Researcher: The target is the double-stranded RNA-binding domain of Drosophila Staufen: NPITKLIQLQQTRKEKEPIFELIAKNGNETARRREFVMEVSASGSTARGTGNSKKLAKRNAAQALFELLEA

The starting antibody Fv is: VH: EVQLVESGGGLVQPGGSLRLSCAASGFTVGDYWMNWVRQAPGKGLEWVGEIRSELDDGTTHYAESVKGRFTISRDDSKNSLYLQMNSLKTEDTAVYYCARDDYEISGGFYLLYGFDPWGQGTTVTVSS VL: DIVMTQTPLSLSVTPGQPASISCKSSQSLVAFNGINALNWVLQKPGQSPQRLIYEASKRASGVPDRFSGSGSGTDFTLKISRVEAEDVGVYYCMQDLTLVTFGQGTKLEIK

The two are predicted to dock like this:
Amino acid sequence: NPITKLIQLQQTRKEKEPIFELIAKNGNETARRREFVMEVSASGSTARGTGNSKKLAKRNAAQALFELLEA
Amino acid sequence: EVQLVESGGGLVQPGGSLRLSCAASGFTVGDYWMNWVRQAPGKGLEWVGEIRSELDDGTTHYAESVKGRFTISRDDSKNSLYLQMNSLKTEDTAVYYCARDDYEISGGFYLLYGFDPWGQGTTVTVSS
Amino acid sequence: DIVMTQTPLSLSVTPGQPASISCKSSQSLVAFNGINALNWVLQKPGQSPQRLIYEASKRASGVPDRFSGSGSGTDFTLKISRVEAEDVGVYYCMQDLTLVTFGQGTKLEIK
Repeated sequence: NPITKLIQLQQTRKEKEPIFELIAKNGNETARRREFVMEVSASGSTARGTGNSKKLAKRNAAQALFELLEA
Repeated sequence: EVQLVESGGGLVQPGGSLRLSCAASGFTVGDYWMNWVRQAPGKGLEWVGEIRSELDDGTTHYAESVKGRFTISRDDSKNSLYLQMNSLKTEDTAVYYCARDDYEISGGFYLLYGFDPWGQGTTVTVSS
Repeated sequence: DIVMTQTPLSLSVTPGQPASISCKSSQSLVAFNGINALNWVLQKPGQSPQRLIYEASKRASGVPDRFSGSGSGTDFTLKISRVEAEDVGVYYCMQDLTLVTFGQGTKLEIK
């Protein structure tokens, strides 16, 4: 779970928890083809992820930031 | 290797209730959007409803013809999908299929590839 | 409430000859990302439905290349270049842009 990994990384490094923000939503409530854009920030870095649900976009954003912070 | 198997069909009187099951193997049912589709004797396919993935909070949607009477649910511990049918009418007589929305995540986009697999179907007969 | 209309509802074809099935939607099936949310499904006699075409024109795995889909927006076509005996069955178009609706089906028979 990328969200859990990101939180654990921040805890291990004694840094503040990640902050997630919904940036955009494309498609209506009943659309089967939708896009959510989520942004996550931690330790002075940010990353974005997308998906057809808030949770998927959040997971993809977390994975992107995790990889950035471990680079 | 991915499979869906429906069960629970039978004969029921109008106004009665019946619960259908759909057992999944080869994939985790909560990771996918899942559908019920029915086919009345000699007729075409009619979508009944959907339950979306756990990441979509298991949100459900229904065709107008069944809204308020049918409920779709999922049991992750049994990797199974259910259709609870209440207040049954003779026009609900059909073979009921479950079907998985096939998909891929590419570049952050959720790409739908249609329904695969389909189950073999289970027959519901509503007759007095 | 997207209505899907198929024509013809039935056709009878000599083996080796082409077949063409039309599907029209009451609304555009173009999603925000430019994809046509149109699928074709085949139900062979006595069998469950099976996926044939997705995104209007893409063949599912294992589907012979004699099947092709085309169209965009509201008008879509399924073609079989050379009909074989195994192609008999009922063909449905299916939209998955908002909720899901099927066309009435087109029964393909061999003469």

How does it sit?

Modeller: All structures and binding effects here are computed predictions, not measurements. Numbering runs sequentially along each chain. Target R32 forms salt bridges with heavy E50 and D101 and lies against heavy W33, while target R33 pairs with light D96. Heavy CDR2 reaches the target helix carrying K55, L56 and R59.

Researcher: The first round is light L to Y at position 97, whose backbone hydrogen-bonds to that of target R32. A help, a hindrance or neither for binding?

Modeller: Neither, as predicted. The bond persists, plausibly because it needs no particular side chain.

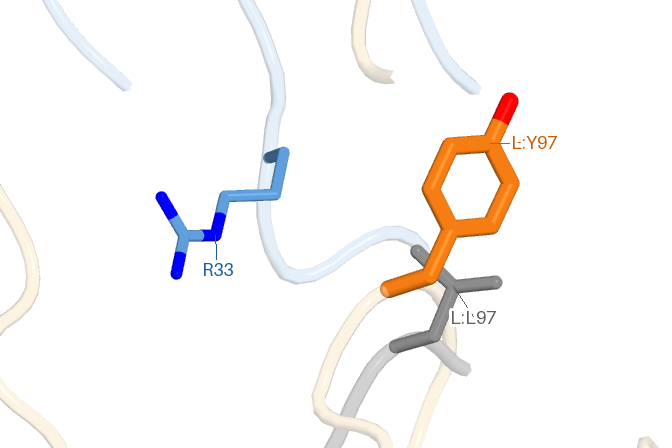
Light L to Y at position 97 near target R33, with the old side chain gray, the new orange and target residues blue. Throughout, dashed lines are the polar contacts of just the one model drawn; the discussion ignores those that don't recur across predictions.

Researcher: Light F32 rests against target N26, R33, R34 and E35. What is the net effect of F to W at position 32?

Modeller: No net effect on predicted binding. The larger ring has no reliable placement, so contacts cannot explain this.

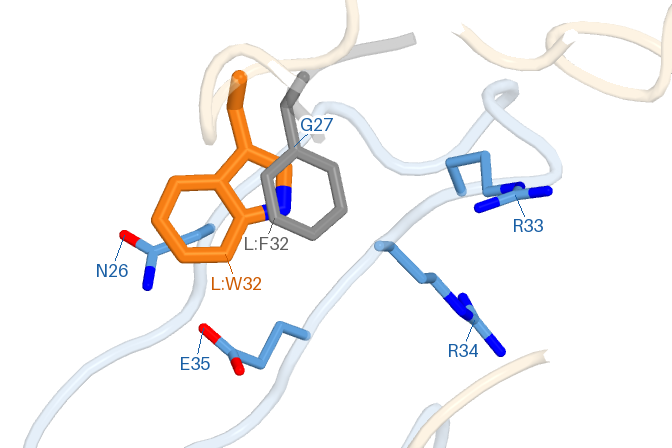
Light F to W at position 32, with target N26, R33, R34 and E35.

Researcher: Heavy D to E at position 101 alters a salt-bridge partner of target R32. Claim: binding stays about equal. True or false?

Modeller: False; it is predicted to bind worse. The pose is uncertain, but the charge is unchanged, so the extra length may fit poorly.

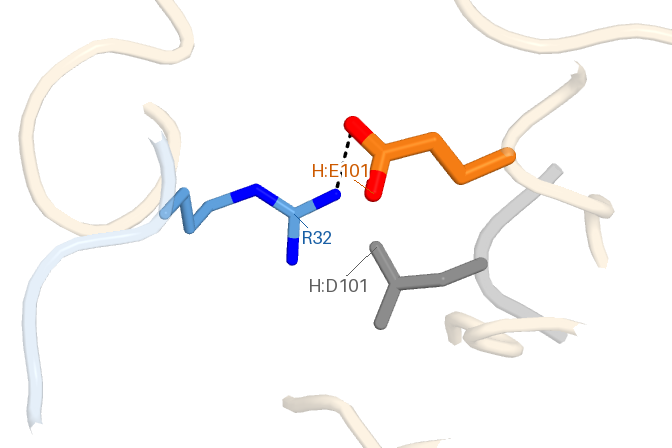
Heavy D to E at position 101, with target R32.

Researcher: This round combines heavy E to D at position 54, which grazes target K55, and heavy F to Y at position 109, which contacts target E35. Does binding go down?

Modeller: No, it stays level in the prediction. Heavy D54 has no stable contact and Y109 lies against target T50. Both mutations largely preserve the chemistry, which may explain the tolerance.

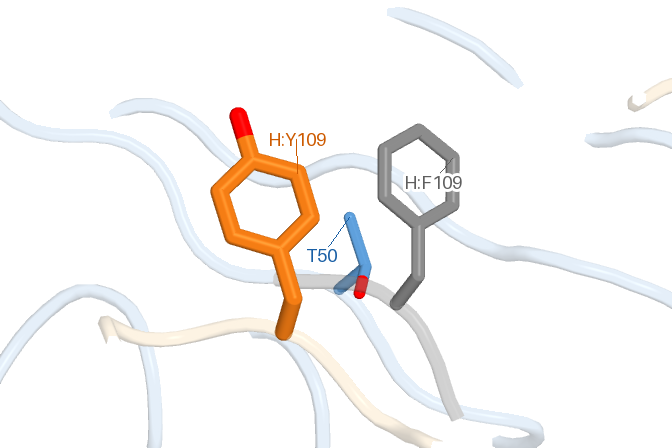
Heavy F to Y at position 109 near target T50, with the old binder overlaid on the new pose.

Researcher: Heavy L55 leans on target K55, L56 and R59. Is binding worse or better with L to W at position 55?

Modeller: Most likely neither, by the prediction. Tryptophan covers the same residues and adds a backbone hydrogen bond to target S53, so there seems to be room for it.

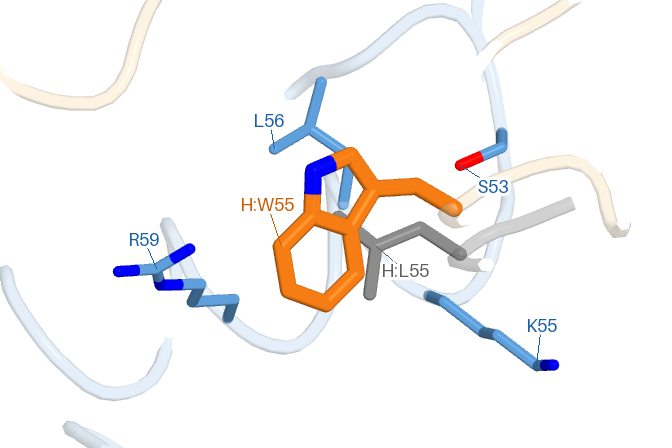
Heavy L to W at position 55, with target S53, K55, L56 and R59.

Researcher: What is your verdict on light F to S at position 32, removing the ring from target N26, R33, R34 and E35?

Modeller: A large predicted help, making this the current lead. Serine only brushes target R33. Heavy N35 gains a hydrogen bond to target R32, while heavy D56 loses its salt bridge to target R34. The small residue may let the interface resettle.

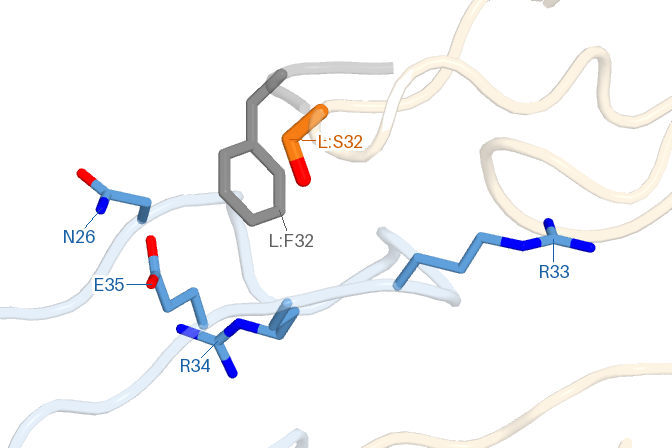
Light F to S at position 32, with target N26, R33, R34 and E35.

Researcher: Heavy E50 pairs with target R32, and heavy Y110 contacts target N52 and L56. What is the net effect of E to Y at position 50 with Y to L at position 110?

Modeller: No net effect is predicted. Heavy Y50 lies against target R32, and heavy L110 retains target N52. A new salt bridge from heavy R52 to target E29 may offset the lost one.

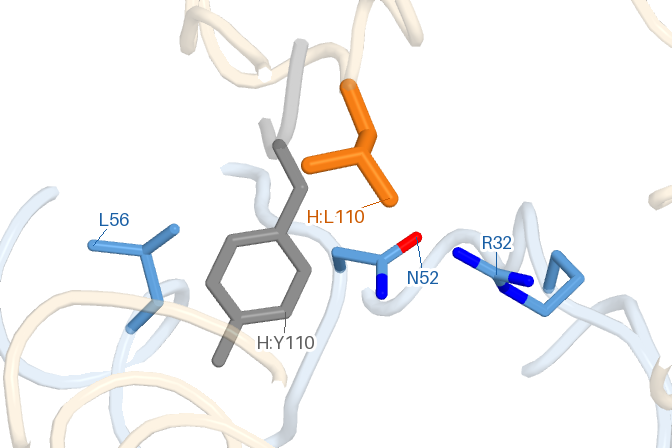
Heavy Y to L at position 110, with target R32, N52 and L56.

Researcher: Take heavy I to D at position 105, G to F at position 108 and F to N at position 109. The isoleucine touches target L56, the glycine bonds to target N52's backbone, and the phenylalanine covers target T50 to N52. True or false: binding matches the current lead?

Modeller: False; modelled binding is worse. Heavy D105 only skims target L56 and N60, heavy F108 makes a backbone hydrogen bond to target T50, and heavy N109 has no lasting contact. Lost hydrophobic packing could be responsible, though no mutation is isolated.

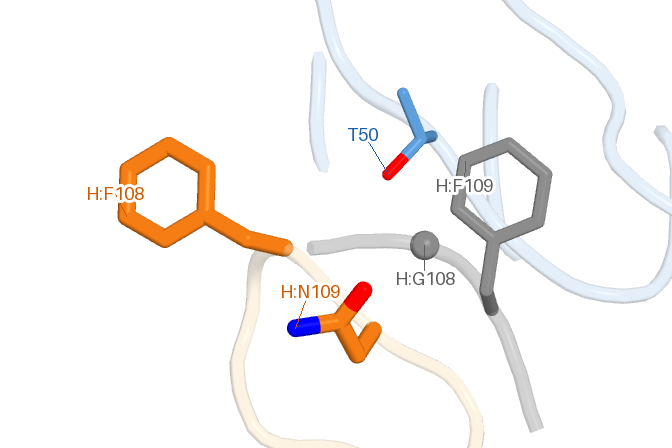
Heavy G to F at position 108 and F to N at position 109 near target T50, with the old binder overlaid on the new pose.

Researcher: Light L99 touches target T30 and bonds to its backbone. Does binding drop after L to T at position 99?

Modeller: No, it is expected to stay level. Threonine keeps both contacts, suggesting leucine's bulk is dispensable.

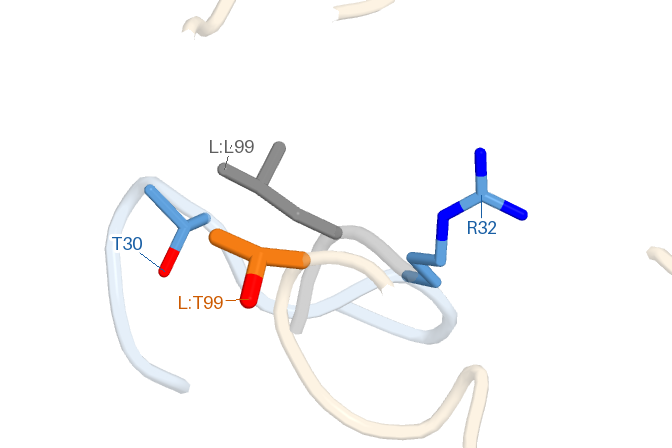
Light L to T at position 99, with target T30 and R32.

Researcher: Heavy R52 hydrogen-bonds to the backbone of target T30 and A31, near positively charged target R32. Heavy E54's backbone bonds to target K55. Worse or better with R to N at position 52 and E to Y at position 54?

Modeller: Far worse, the prediction says, with no dependable pose. Asparagine may be too short to reach that backbone, but either mutation could be responsible.

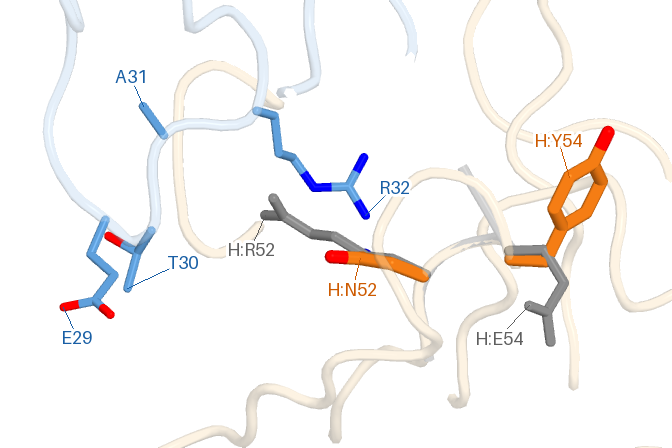
Heavy R to N at position 52 and E to Y at position 54, with target E29 to R32.

Researcher: Light L97 shares a backbone bond with target R32. Does L to Q at position 97 help, hinder or neither?

Modeller: It probably hinders predicted binding. The bond survives, but light T98 loses its bond to target T30's backbone, and heavy I105 leaves target L56. Any cost may be indirect.

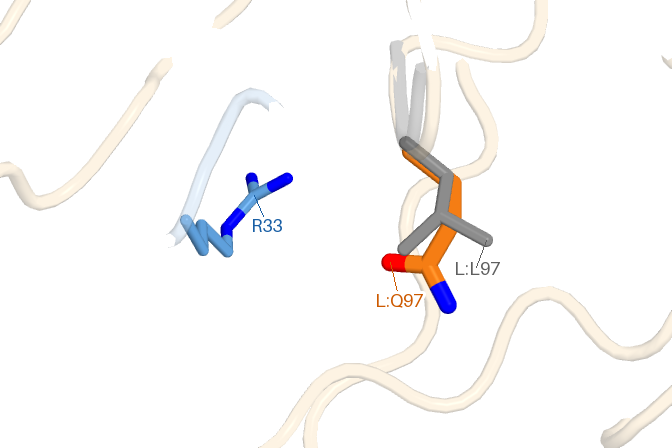
Light L to Q at position 97, with target R33.

Researcher: Light T98 hydrogen-bonds to target T30's side chain and backbone. What is the net effect of T to V at position 98?

Modeller: None on computed binding. Valine lacks the hydroxyl but nestles against target T30, so packing may substitute for the bonds.

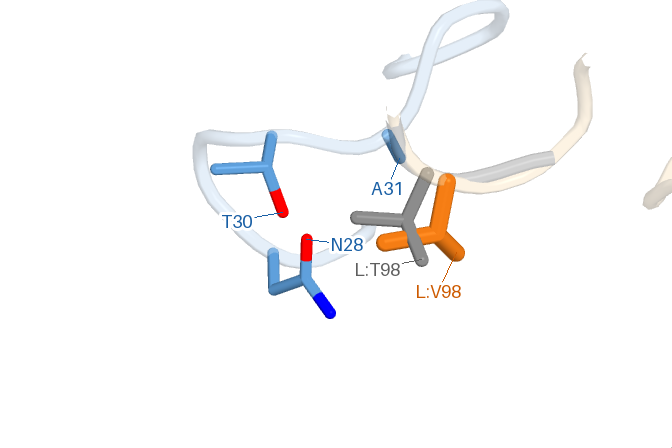
Light T to V at position 98, with target N28, T30 and A31.

Researcher: Now heavy L to W at position 55, heavy L to W at position 112 and light L to Q at position 97. The first leucine contacts target S53 and L56, the second target R33, the third target R32's backbone. Claim: binding is about equal. True or false?

Modeller: False; it is predicted to bind better and becomes the current lead. Heavy W55 spans target K55, L56 and R59, heavy W112 lies against target R33, and the backbone bonds to target S53 and R32 persist. Broad aromatic rings suit lysine and arginine, a plausible reason, though this round cannot divide the credit.

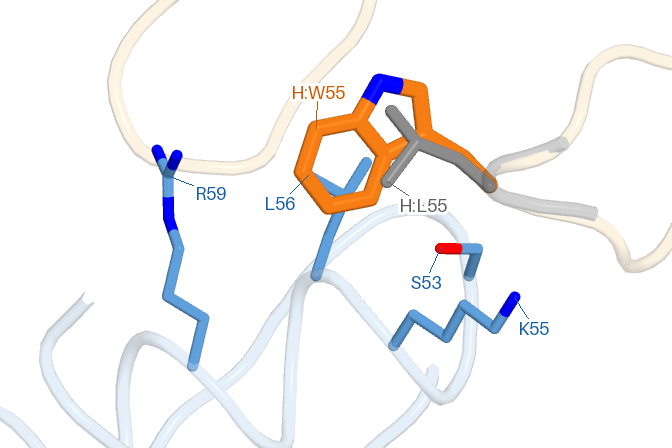
Heavy L to W at position 55, with target S53, K55, L56 and R59.

Researcher: Heavy D56 now only grazes target N52 and S53. Does binding go down with D to L at position 56?

Modeller: Yes, predicted binding falls steeply, and no clear pose emerges. Those faint contacts do not explain it; perhaps a negative charge matters beside this basic surface.

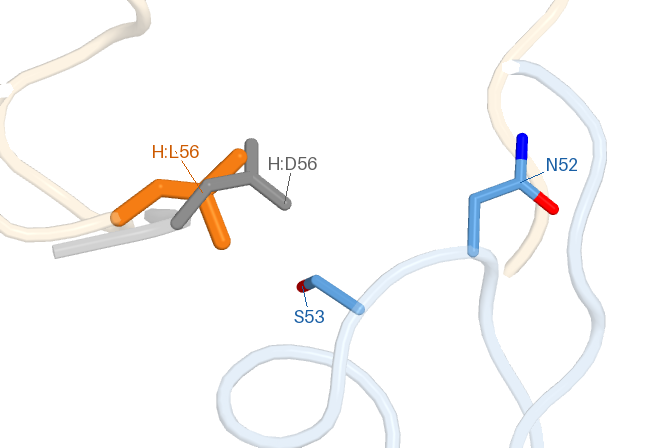
Heavy D to L at position 56, with target N52 and S53.

Researcher: Consider heavy W to Y at position 55, D to W at position 57 and D to E at position 101. The old tryptophan covers the target helix, and the aspartates pair with target K55 and R32 respectively. Worse or better?

Modeller: Far worse, as modelled, and the pose is unresolved. Disturbing two salt bridges is a likely cause. Heavy E101 is already unfavorable alone, but each mutation's share here is unknown.

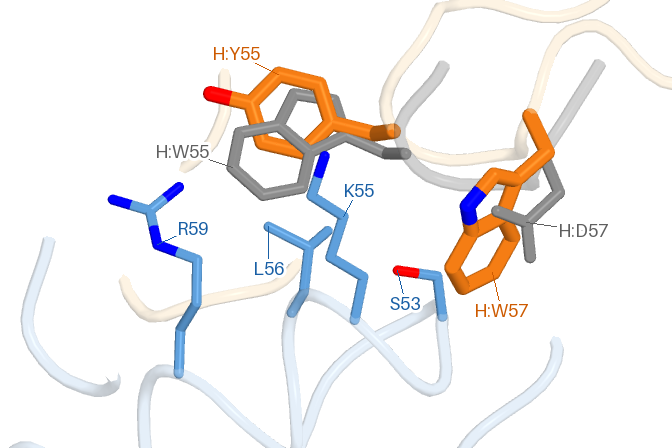
Heavy W to Y at position 55 and D to W at position 57, with target S53, K55, L56 and R59.

Researcher: Light S32 brushes target R33, and light Q97 bonds to target R32's backbone. Your verdict on reverting both, S to F at position 32 and Q to L at position 97?

Modeller: A predicted help, and both enter the current lead. Light F32 covers target R33, R34 and E35, light L97 keeps the backbone bond, and heavy D56 regains its salt bridge to target R34. Since serine is favored earlier, either the tryptophans change the preference at light 32 or restoring leucine supplies the gain.

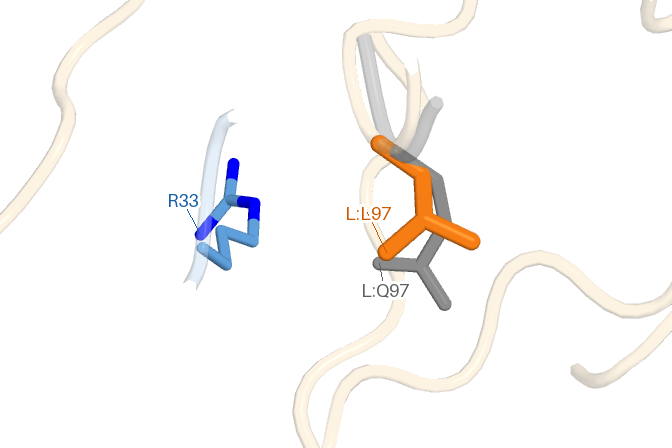
Light Q to L at position 97, with target R33.

Researcher: Heavy W33 lies against target R32. What is the net effect of W to Y at position 33?

Modeller: A large net loss in predicted binding. Tyrosine hydrogen-bonds to target R34 and N52 instead, which apparently cannot replace a broad ring against the arginine.

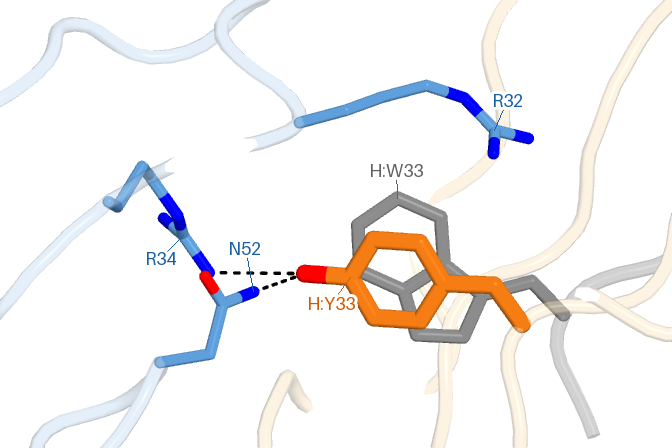
Heavy W to Y at position 33, with target R32, R34 and N52.

Researcher: Which design is best overall?

Modeller: The current lead, following the light-chain reversions: VH: EVQLVESGGGLVQPGGSLRLSCAASGFTVGDYWMNWVRQAPGKGLEWVGEIRSEWDDGTTHYAESVKGRFTISRDDSKNSLYLQMNSLKTEDTAVYYCARDDYEISGGFYLWYGFDPWGQGTTVTVSS VL: DIVMTQTPLSLSVTPGQPASISCKSSQSLVAFNGINALNWVLQKPGQSPQRLIYEASKRASGVPDRFSGSGSGTDFTLKISRVEAEDVGVYYCMQDLTLVTFGQGTKLEIK

It differs from the start only by heavy L to W at positions 55 and 112, and is predicted to bind far better, with moderate confidence in the interface. Since heavy W55 alone changes little, W112 appears to matter, by itself or in partnership.

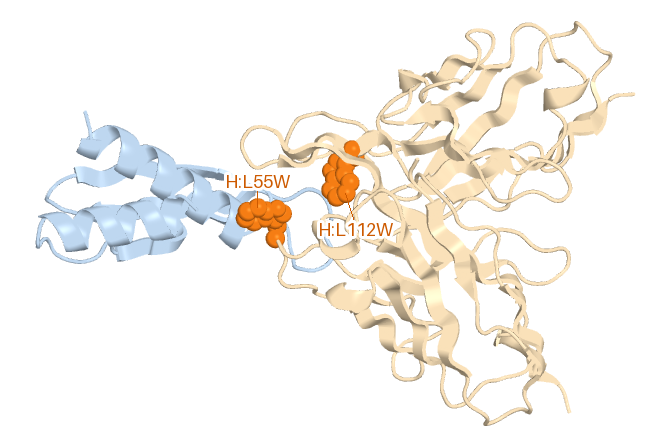
The final complex, with the target pale blue, the binder pale orange and heavy W55 and W112 as orange spheres.

Researcher: What does this target want from a binder?

Modeller: The predictions favor acids and broad aromatics around its basic residues: heavy W33, E50 and D101 at target R32; heavy W112 and light D96 at target R33; heavy D56 at target R34; and heavy W55 and D57 at the helix. They also favor keeping heavy R52 and the heavy CDR3 residues I105, G108 and F109, though that evidence comes from combined mutations.

Light 98 and 99 tolerate modest changes, and light 32 may depend on its surroundings. Avoid shrinking heavy W33, lengthening heavy D101 or making heavy D56 hydrophobic.